# Shaping an Antibody Interface on ClpS

The target is the ATP-dependent Clp protease adapter protein ClpS from *Spirochaeta thermophila*.

Target sequence: MEDIAAREGTVAEEWTPLFEEEEAVEEETEVSEPEMYWVVLLNDDFTPMEFVVDILVDIFHKDRVEATKIMLTVHRTGKGKVATYPYDIAVTKVAQVHRRAREAGHPLRCTVEKA

Starting design, an antibody Fv with each chain numbered sequentially from its first residue: VH: QVQLTESGPGLVAPSQSLSITCTVSGFSLTRSAIHWVRQPPGKGLEWLVVIWGAGTADYNSALKSRLSISKDNSKSQVFLKMNSLQTDDTAMYYCARGRNMDYWGQGTTLTVSS VL: DIELTQSPATLSVTPGDSVSLSCRASQSILDALHWYQQKSHESPRLLIKYADILESGIPSRFSGSGSGTDFTLSINSVETEDFGMYFCQQILSTPPTFGGGTKLEIK

The two are predicted to dock like this:
Amino acid sequence: MEDIAAREGTVAEEWTPLFEEEEAVEEETEVSEPEMYWVVLLNDDFTPMEFVVDILVDIFHKDRVEATKIMLTVHRTGKGKVATYPYDIAVTKVAQVHRRAREAGHPLRCTVEKA
Amino acid sequence: QVQLTESGPGLVAPSQSLSITCTVSGFSLTRSAIHWVRQPPGKGLEWLVVIWGAGTADYNSALKSRLSISKDNSKSQVFLKMNSLQTDDTAMYYCARGRNMDYWGQGTTLTVSS
Amino acid sequence: DIELTQSPATLSVTPGDSVSLSCRASQSILDALHWYQQKSHESPRLLIKYADILESGIPSRFSGSGSGTDFTLSINSVETEDFGMYFCQQILSTPPTFGGGTKLEIK
């Protein structure tokens, strides 16, 4: 709607309706792809295997087969790439992992790497 | 150097309780898991329980009602208790270190005599 | 529980022979399998972890292979100190069950 604007006053001049909107500047051109970051689990000799699988299922929404493969990669090679996210989401996932691990008494570490 | 040593009563009557100790050196119990595994004479290995560095434990569900595990980090000792012993609990009892069970003690023999 | 079936139950060999020991899991355990040696009157010793990674200090004549349900421990040119029991263990799920063992004996 517009408008009619005016209001004041005066008439509704006008063509108003069509004017929608010079908005603008390419808001949509700003739809650039965000930089993506890997969330990476790091091995330790203390955290139970099942806990790592549960973290991958619950926080990262992996099915248990894939979660188990990632967990074994972490234990076998020292680290495992879990998934990519925009930076803010990646950091949030890392914080969730650390909070849940600390609450359970495990030293599990997680970090981000630029993809 | 990593060492694990089991100690226990040797001979126990049926229906009684077992208490055996794993004493470790060369590493910290706060940073490593300890498993208990038993082996009846002439037979294979049966996993019993693990206590993790943080103090949580996972039990063999078939034996969970009779087992408890605890530790004293400052004494470098892990304690296994088993209630309601039967003659088929006769076995060598081992403790082993870490997720991969990379170091084992020499074992302690338990005989449950009828 | 995941069952592990080892075969043969007994394997009689002469020093210098090369041998293979089999371990079969009742369901896929990916590569989550360890191999142990147990000599007479001794505790188990970890040989191979995660199907094919040789443990530090274990002679290179030992090797492991397989994934899923079928696994093999190979010993190239058996030496006299190799005689004894060999156990596989799955470490994927609780309880981390062991196989029944293969006895490697001289003959």

Every structure here, and every effect on binding, was computed by a structure prediction model that scored the modelled interfaces; nothing was measured.

## Heavy Thr56Ser + light Tyr50Lys

The starting design was the first reference. Heavy Thr56, in CDR-H2, only brushed target His106. Light Tyr50, in CDR-L2, did more: it packed against target Leu72 and His75, and its backbone hydrogen-bonded to target Arg76. One edit trimmed a small polar residue; the other replaced an aromatic ring with a flexible, positively charged chain.

The design scored far below the reference, which stayed in place. The model could not place it confidently, so neither new residue can be assigned contacts. Lysine lacks tyrosine's ring and brings positive charge close to target Arg76, a likely problem, though the paired edits cannot be separated.

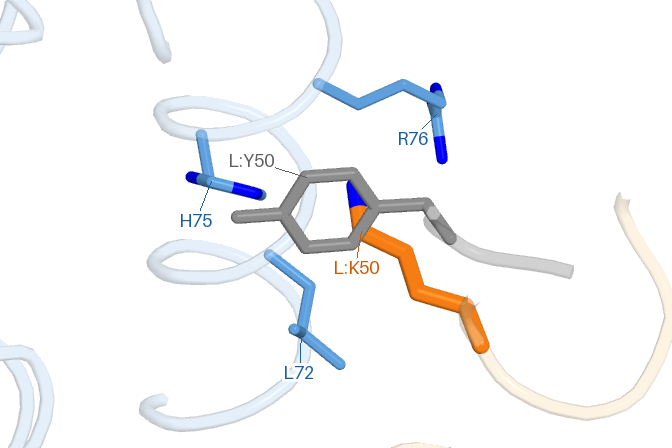
Light Tyr50Lys, with the old side chain in gray, the new one in orange, and target Leu72, His75 and Arg76 in blue. Here and below, any dashes link polar atoms that lie close in one sampled model; only those that persist from model to model count as bonds in the text.

## Heavy Arg99Leu

Heavy Arg99, in CDR-H3, hydrogen-bonded through its side chain to the backbone of target Asp44 and Thr47. It also packed against target Asp45, Met49 and His75. Leucine kept some hydrophobic bulk but removed the charge and the hydrogen-bonding ability.

Predicted affinity fell a long way, and the edit was not carried forward. No reliable position emerged for Leu99. The probable reason is that leucine's side chain cannot hydrogen-bond to the target backbone as arginine's did.

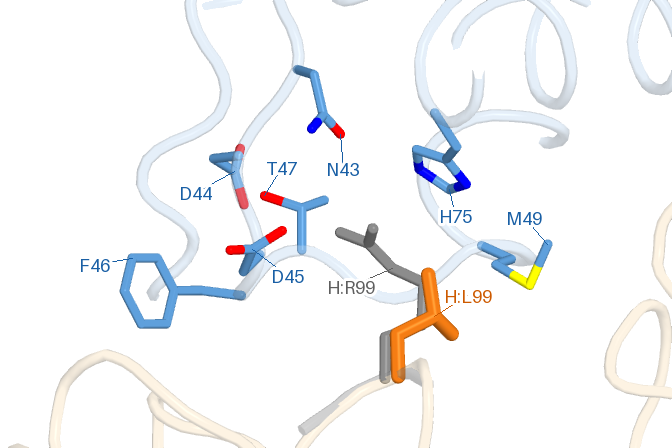
Heavy Arg99Leu, laid onto the earlier design's pose, with target Asn43, Asp44, Asp45, Phe46, Thr47, Met49 and His75.

## Light Ile91Trp

Light Ile91, in CDR-L3, packed against target Met49. Tryptophan is also largely hydrophobic, but much larger.

The edit was computed to be unfavorable, by a plain margin rather than a drastic one, and the reference was unchanged. Trp91 had no confidently modelled contacts. Its extra bulk may have been hard to fit where isoleucine had sat.

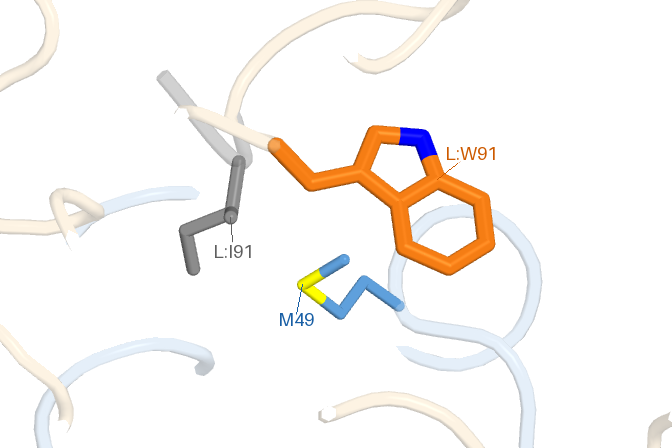
Light Ile91Trp, with target Met49.

## Heavy Trp52Tyr + heavy Arg99Lys

Heavy Trp52, in CDR-H2, packed against target Pro48. Heavy Arg99 still made the backbone hydrogen bonds and packing contacts described above. Both edits were conservative on paper: one aromatic residue for another, and one positive charge for another.

The modelled interaction became far weaker, so the reference held. The model settled on no dependable arrangement for Tyr52 or Lys99. Lysine can form fewer hydrogen bonds than arginine, which may have contributed, but this pair cannot show which edit did the harm.

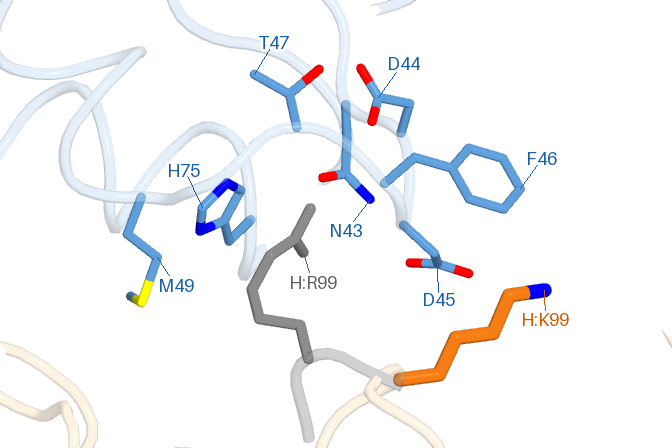
Heavy Arg99Lys, laid onto the earlier design's pose, with target Asn43, Asp44, Asp45, Phe46, Thr47, Met49 and His75.

## Heavy Arg99Phe

This edit put an aromatic ring at heavy position 99, in place of the arginine that bonded to the backbone of target Asp44 and Thr47 and packed against target Asp45, Met49 and His75.

The design scored far below the reference and was set aside. Contacts for Phe99 could not be read with confidence. Like leucine, phenylalanine offers hydrophobic surface but no side-chain hydrogen bonds, which probably explains the loss.

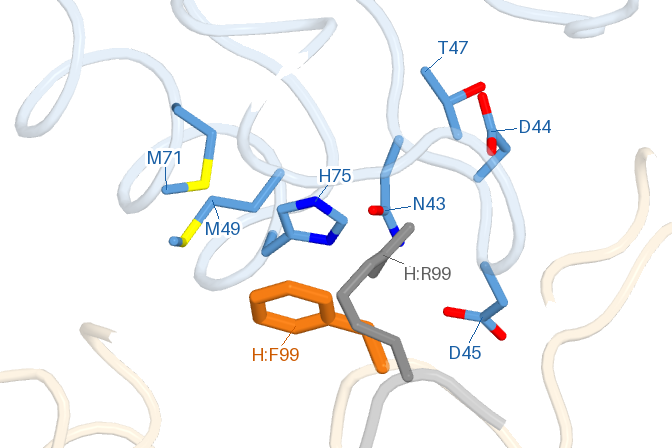
Heavy Arg99Phe, with target Asn43, Asp44, Asp45, Thr47, Met49, Met71 and His75.

## Light Asp52Trp

Light Asp52, in CDR-L2, formed a salt bridge with target Arg76. Tryptophan exchanged that small acid for a large, uncharged ring system.

The edit was expected to hurt binding badly, and the reference again stood. Trp52 was left without a trustworthy placement. Loss of the negative charge facing target Arg76 is the likeliest reason, although the large change in size may also matter.

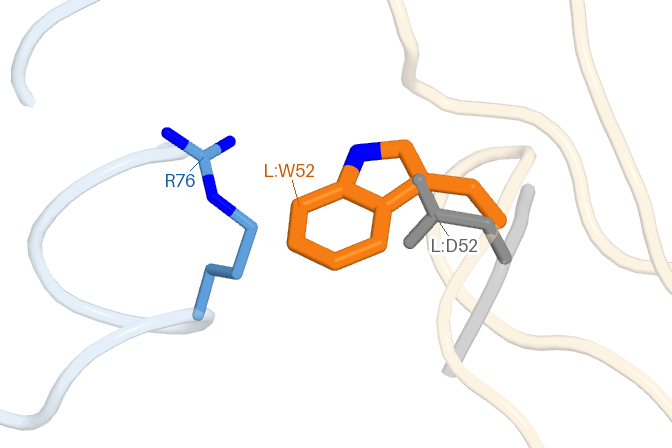
Light Asp52Trp, with target Arg76.

## Heavy Asp58Tyr

Heavy Asp58, in CDR-H2, had no steady contact with the target. Tyrosine removed its negative charge and added an aromatic ring with a hydroxyl group.

Predicted affinity rose, and this design became the new reference. Tyr58 itself made only marginal contact with target Pro48 and Glu50. Elsewhere, heavy Trp52 now also packed against target Phe46 and Thr47, and heavy Arg99 gained a salt bridge with target Asp45. Removing an acid from the neighborhood of target Glu50 may have eased repulsion.

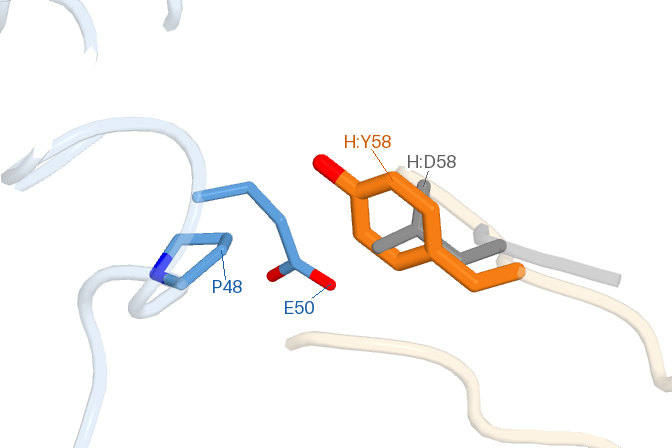
Heavy Asp58Tyr, with target Pro48 and Glu50.

## Heavy Arg99Leu, in the Tyr58 background

The same edit was now tried on the new reference, where heavy Arg99 was more deeply engaged. Its side chain hydrogen-bonded to target Asn43 and His75 and to the backbone of target Asp44 and Thr47. It also formed the salt bridge with target Asp45 and packed against target Asp45, Met49 and His75.

The modelled interaction again weakened greatly, and Tyr58 remained in a reference that kept Arg99. Leu99 could not be positioned confidently. An uncharged, nonpolar side chain can replace neither the salt bridge nor the hydrogen bonds, a reading consistent with the earlier result.

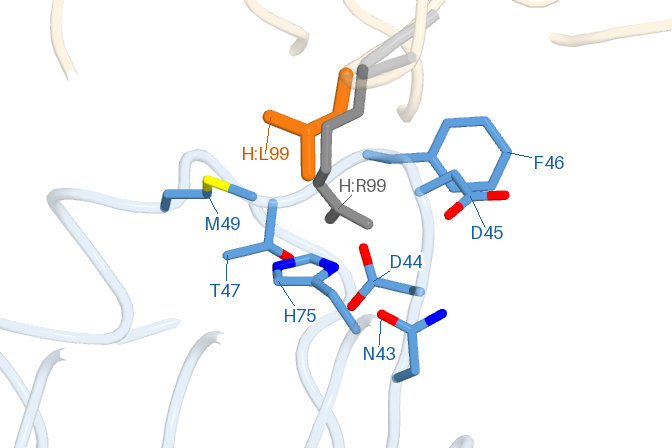
Heavy Arg99Leu in the Tyr58 background, with target Asn43, Asp44, Asp45, Phe46, Thr47, Met49 and His75.

## Heavy Ser32Ile + heavy Trp52Ala

Heavy Ser32, in CDR-H1, made slight contact with target Phe46. Heavy Trp52 packed against target Phe46, Thr47 and Pro48. The edits enlarged a small polar residue and cut a large aromatic one down to a methyl group.

This design scored far lower, and neither edit was kept. The model gave no secure view of Ile32 or Ala52 at the interface. Alanine is too small to cover the surface tryptophan had covered, a plausible cause, but the effect of Ser32Ile was not isolated.

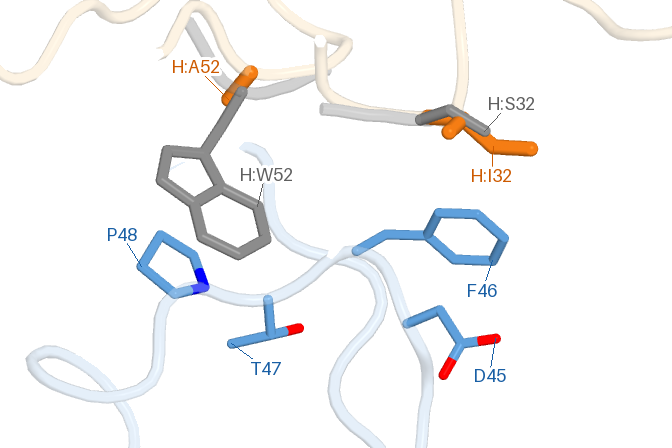
Heavy Ser32Ile and Trp52Ala, laid onto the earlier design's pose, with target Asp45, Phe46, Thr47 and Pro48.

## Light Tyr50Val

In this reference, light Tyr50 packed against target His75, while its backbone hydrogen-bonded to target Arg76. Valine is smaller and has neither ring nor hydroxyl.

Predicted affinity dropped severely, so Tyr50 stayed. No firm contacts could be assigned to Val50. Valine probably leaves too little side chain to replace tyrosine's packing.

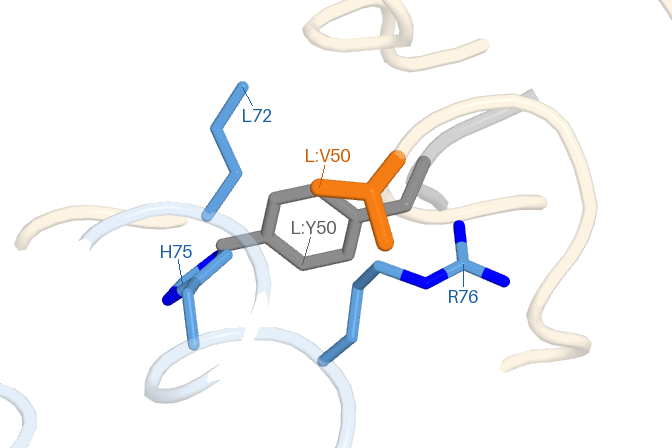
Light Tyr50Val, with target Leu72, His75 and Arg76.

## Heavy Trp52Met

Heavy Trp52 still packed against target Phe46, Thr47 and Pro48. Methionine is hydrophobic and fairly long, but it is flexible and not aromatic.

Tested alone, the edit was computed to be highly unfavorable, and the reference did not change. Met52 had no confident placement. Hydrophobicity alone appears insufficient here; the broad aromatic surface of tryptophan probably matters.

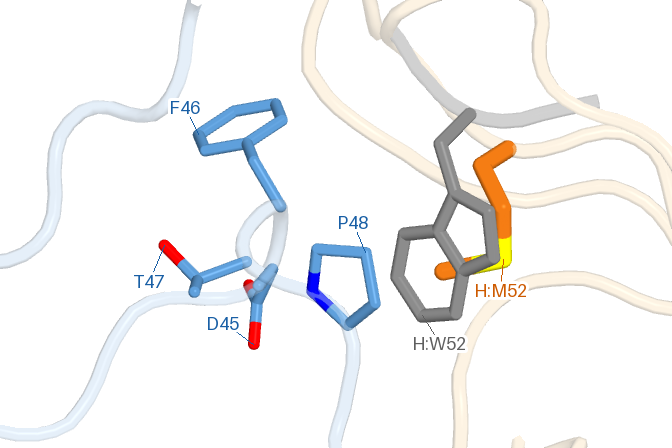
Heavy Trp52Met, with target Asp45, Phe46, Thr47 and Pro48.

## Light Tyr50Trp

Light Tyr50 had the same contacts as before: packing against target His75 and a backbone hydrogen bond to target Arg76. Tryptophan kept the aromatic character but was bulkier and lacked tyrosine's hydroxyl.

The design fell far short of the reference and was dropped. Trp50 could not be located reliably. Since an aromatic ring was retained, the greater size or the missing hydroxyl may be to blame; the model does not say which.

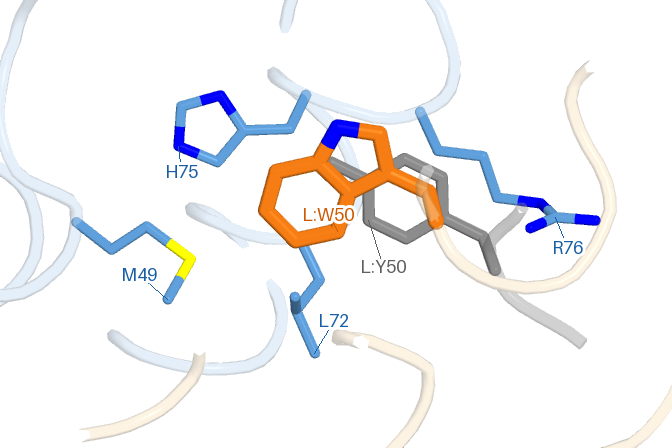
Light Tyr50Trp, with target Met49, Leu72, His75 and Arg76.

## Light Pro96Tyr

Light Pro96, in CDR-L3, had no steady contact with the target. Tyrosine offered a larger, aromatic side chain that can also hydrogen-bond.

The edit was expected to help, and it joined heavy Tyr58 in the new reference. Tyr96 packed against target Met49 and hydrogen-bonded to target Glu50. Heavy Arg99 lost its packing against target Asp45 and its hydrogen bond to the backbone of target Thr47. The new light-chain contacts probably outweighed those losses.

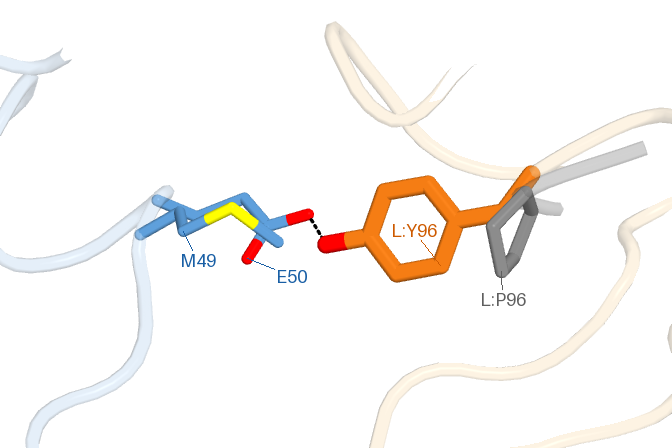
Light Pro96Tyr, with target Met49 and Glu50.

## Heavy Thr56Ile + light Asp31Thr

Heavy Thr56 made only slight contact with target His106. Light Asp31, in CDR-L1, formed a salt bridge with target Arg76. The edits made position 56 more hydrophobic and removed the negative charge at position 31.

The design scored above the reference and replaced it. Ile56 lightly touched target Pro48 and His106, while Thr31 packed against target Arg76 without the salt bridge. These contacts do not clearly explain the gain, and credit cannot be divided between the edits.

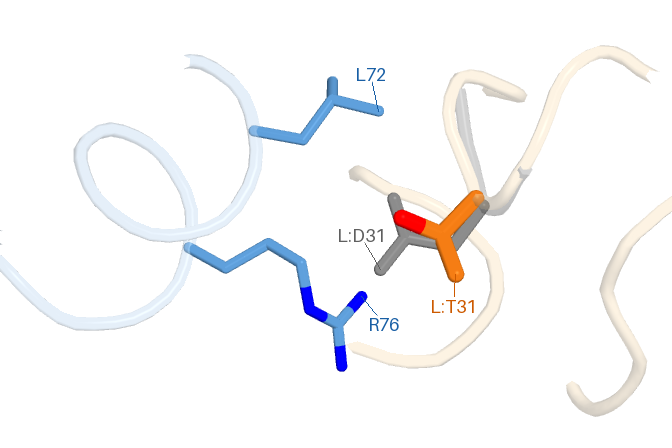
Light Asp31Thr, with target Leu72 and Arg76.

## Heavy Ala54Arg

Heavy Ala54, in CDR-H2, packed against target Gly105. Arginine introduced a long, positively charged side chain.

The modelled interaction became far weaker, and Ala54 was retained. Yet Arg54 hydrogen-bonded to the backbone of target Ala104 and packed against target Ala104 and Gly105. Heavy Ser32 gained packing against target Phe46; heavy Arg99 regained packing against target Asp45 and its hydrogen bond to the backbone of target Thr47. Heavy Tyr58 lost its packing against target Glu50. The contacts do not explain so large a decline.

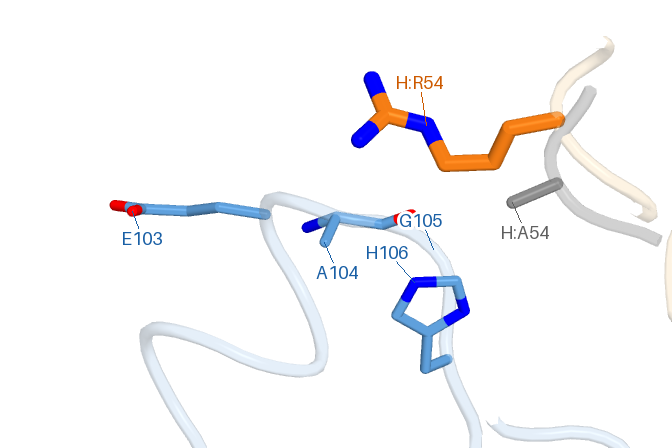
Heavy Ala54Arg, with target Glu103, Ala104, Gly105 and His106.

## The final design

The overall best design carried heavy Thr56Ile and Asp58Tyr with light Asp31Thr and Pro96Tyr. It scored far above the starting design, with a confidently predicted interface.

Final design: VH: QVQLTESGPGLVAPSQSLSITCTVSGFSLTRSAIHWVRQPPGKGLEWLVVIWGAGIAYYNSALKSRLSISKDNSKSQVFLKMNSLQTDDTAMYYCARGRNMDYWGQGTTLTVSS VL: DIELTQSPATLSVTPGDSVSLSCRASQSILTALHWYQQKSHESPRLLIKYADILESGIPSRFSGSGSGTDFTLSINSVETEDFGMYFCQQILSTPYTFGGGTKLEIK

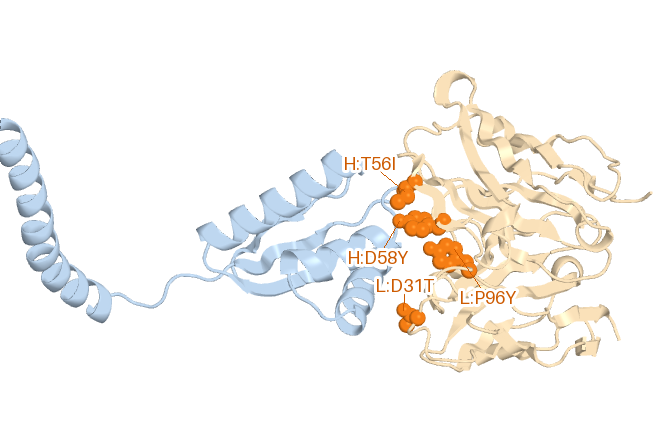
The whole final complex, with the target in pale blue, the binder in pale orange, and side chains that differ from the start shown as orange spheres.

## What this target wants from a binder

The predictions favor keeping arginine at heavy position 99, where it can pair with target Asp45 and hydrogen-bond around the target's 43–47 loop and His75. Leucine and phenylalanine each failed there alone; lysine failed only alongside another edit, so its own effect is less certain.

At heavy position 52, they favor tryptophan's broad aromatic surface against target Phe46, Thr47 and Pro48. Methionine was a poor substitute by itself. Alanine and tyrosine were tested only in pairs.

Light position 50 favors tyrosine specifically: valine and tryptophan each did much worse, as did a pair containing lysine. Nearby, an acid at light position 52 suits target Arg76, though tryptophan was the only alternative tried. Light position 31 can apparently do without its acid while Asp52 remains, but that edit was tested only with heavy Thr56Ile.

Tyrosine was favorable at heavy position 58 and light position 96, near target Pro48, Met49 and Glu50. Uncharged aromatic residues that can also hydrogen-bond are therefore promising around this patch. Light position 91 favors isoleucine over bulky tryptophan against target Met49, and heavy position 54 favors small alanine over long, charged arginine beside target Gly105.

The predictions advise against giving up heavy Arg99's polar contacts for hydrophobic bulk, shrinking heavy Trp52, or judging an edit by its number of contacts alone. Heavy Arg31 and light Leu30, Ala32 and Ile53 also touch the target in the final model, but no edit tested how much they matter.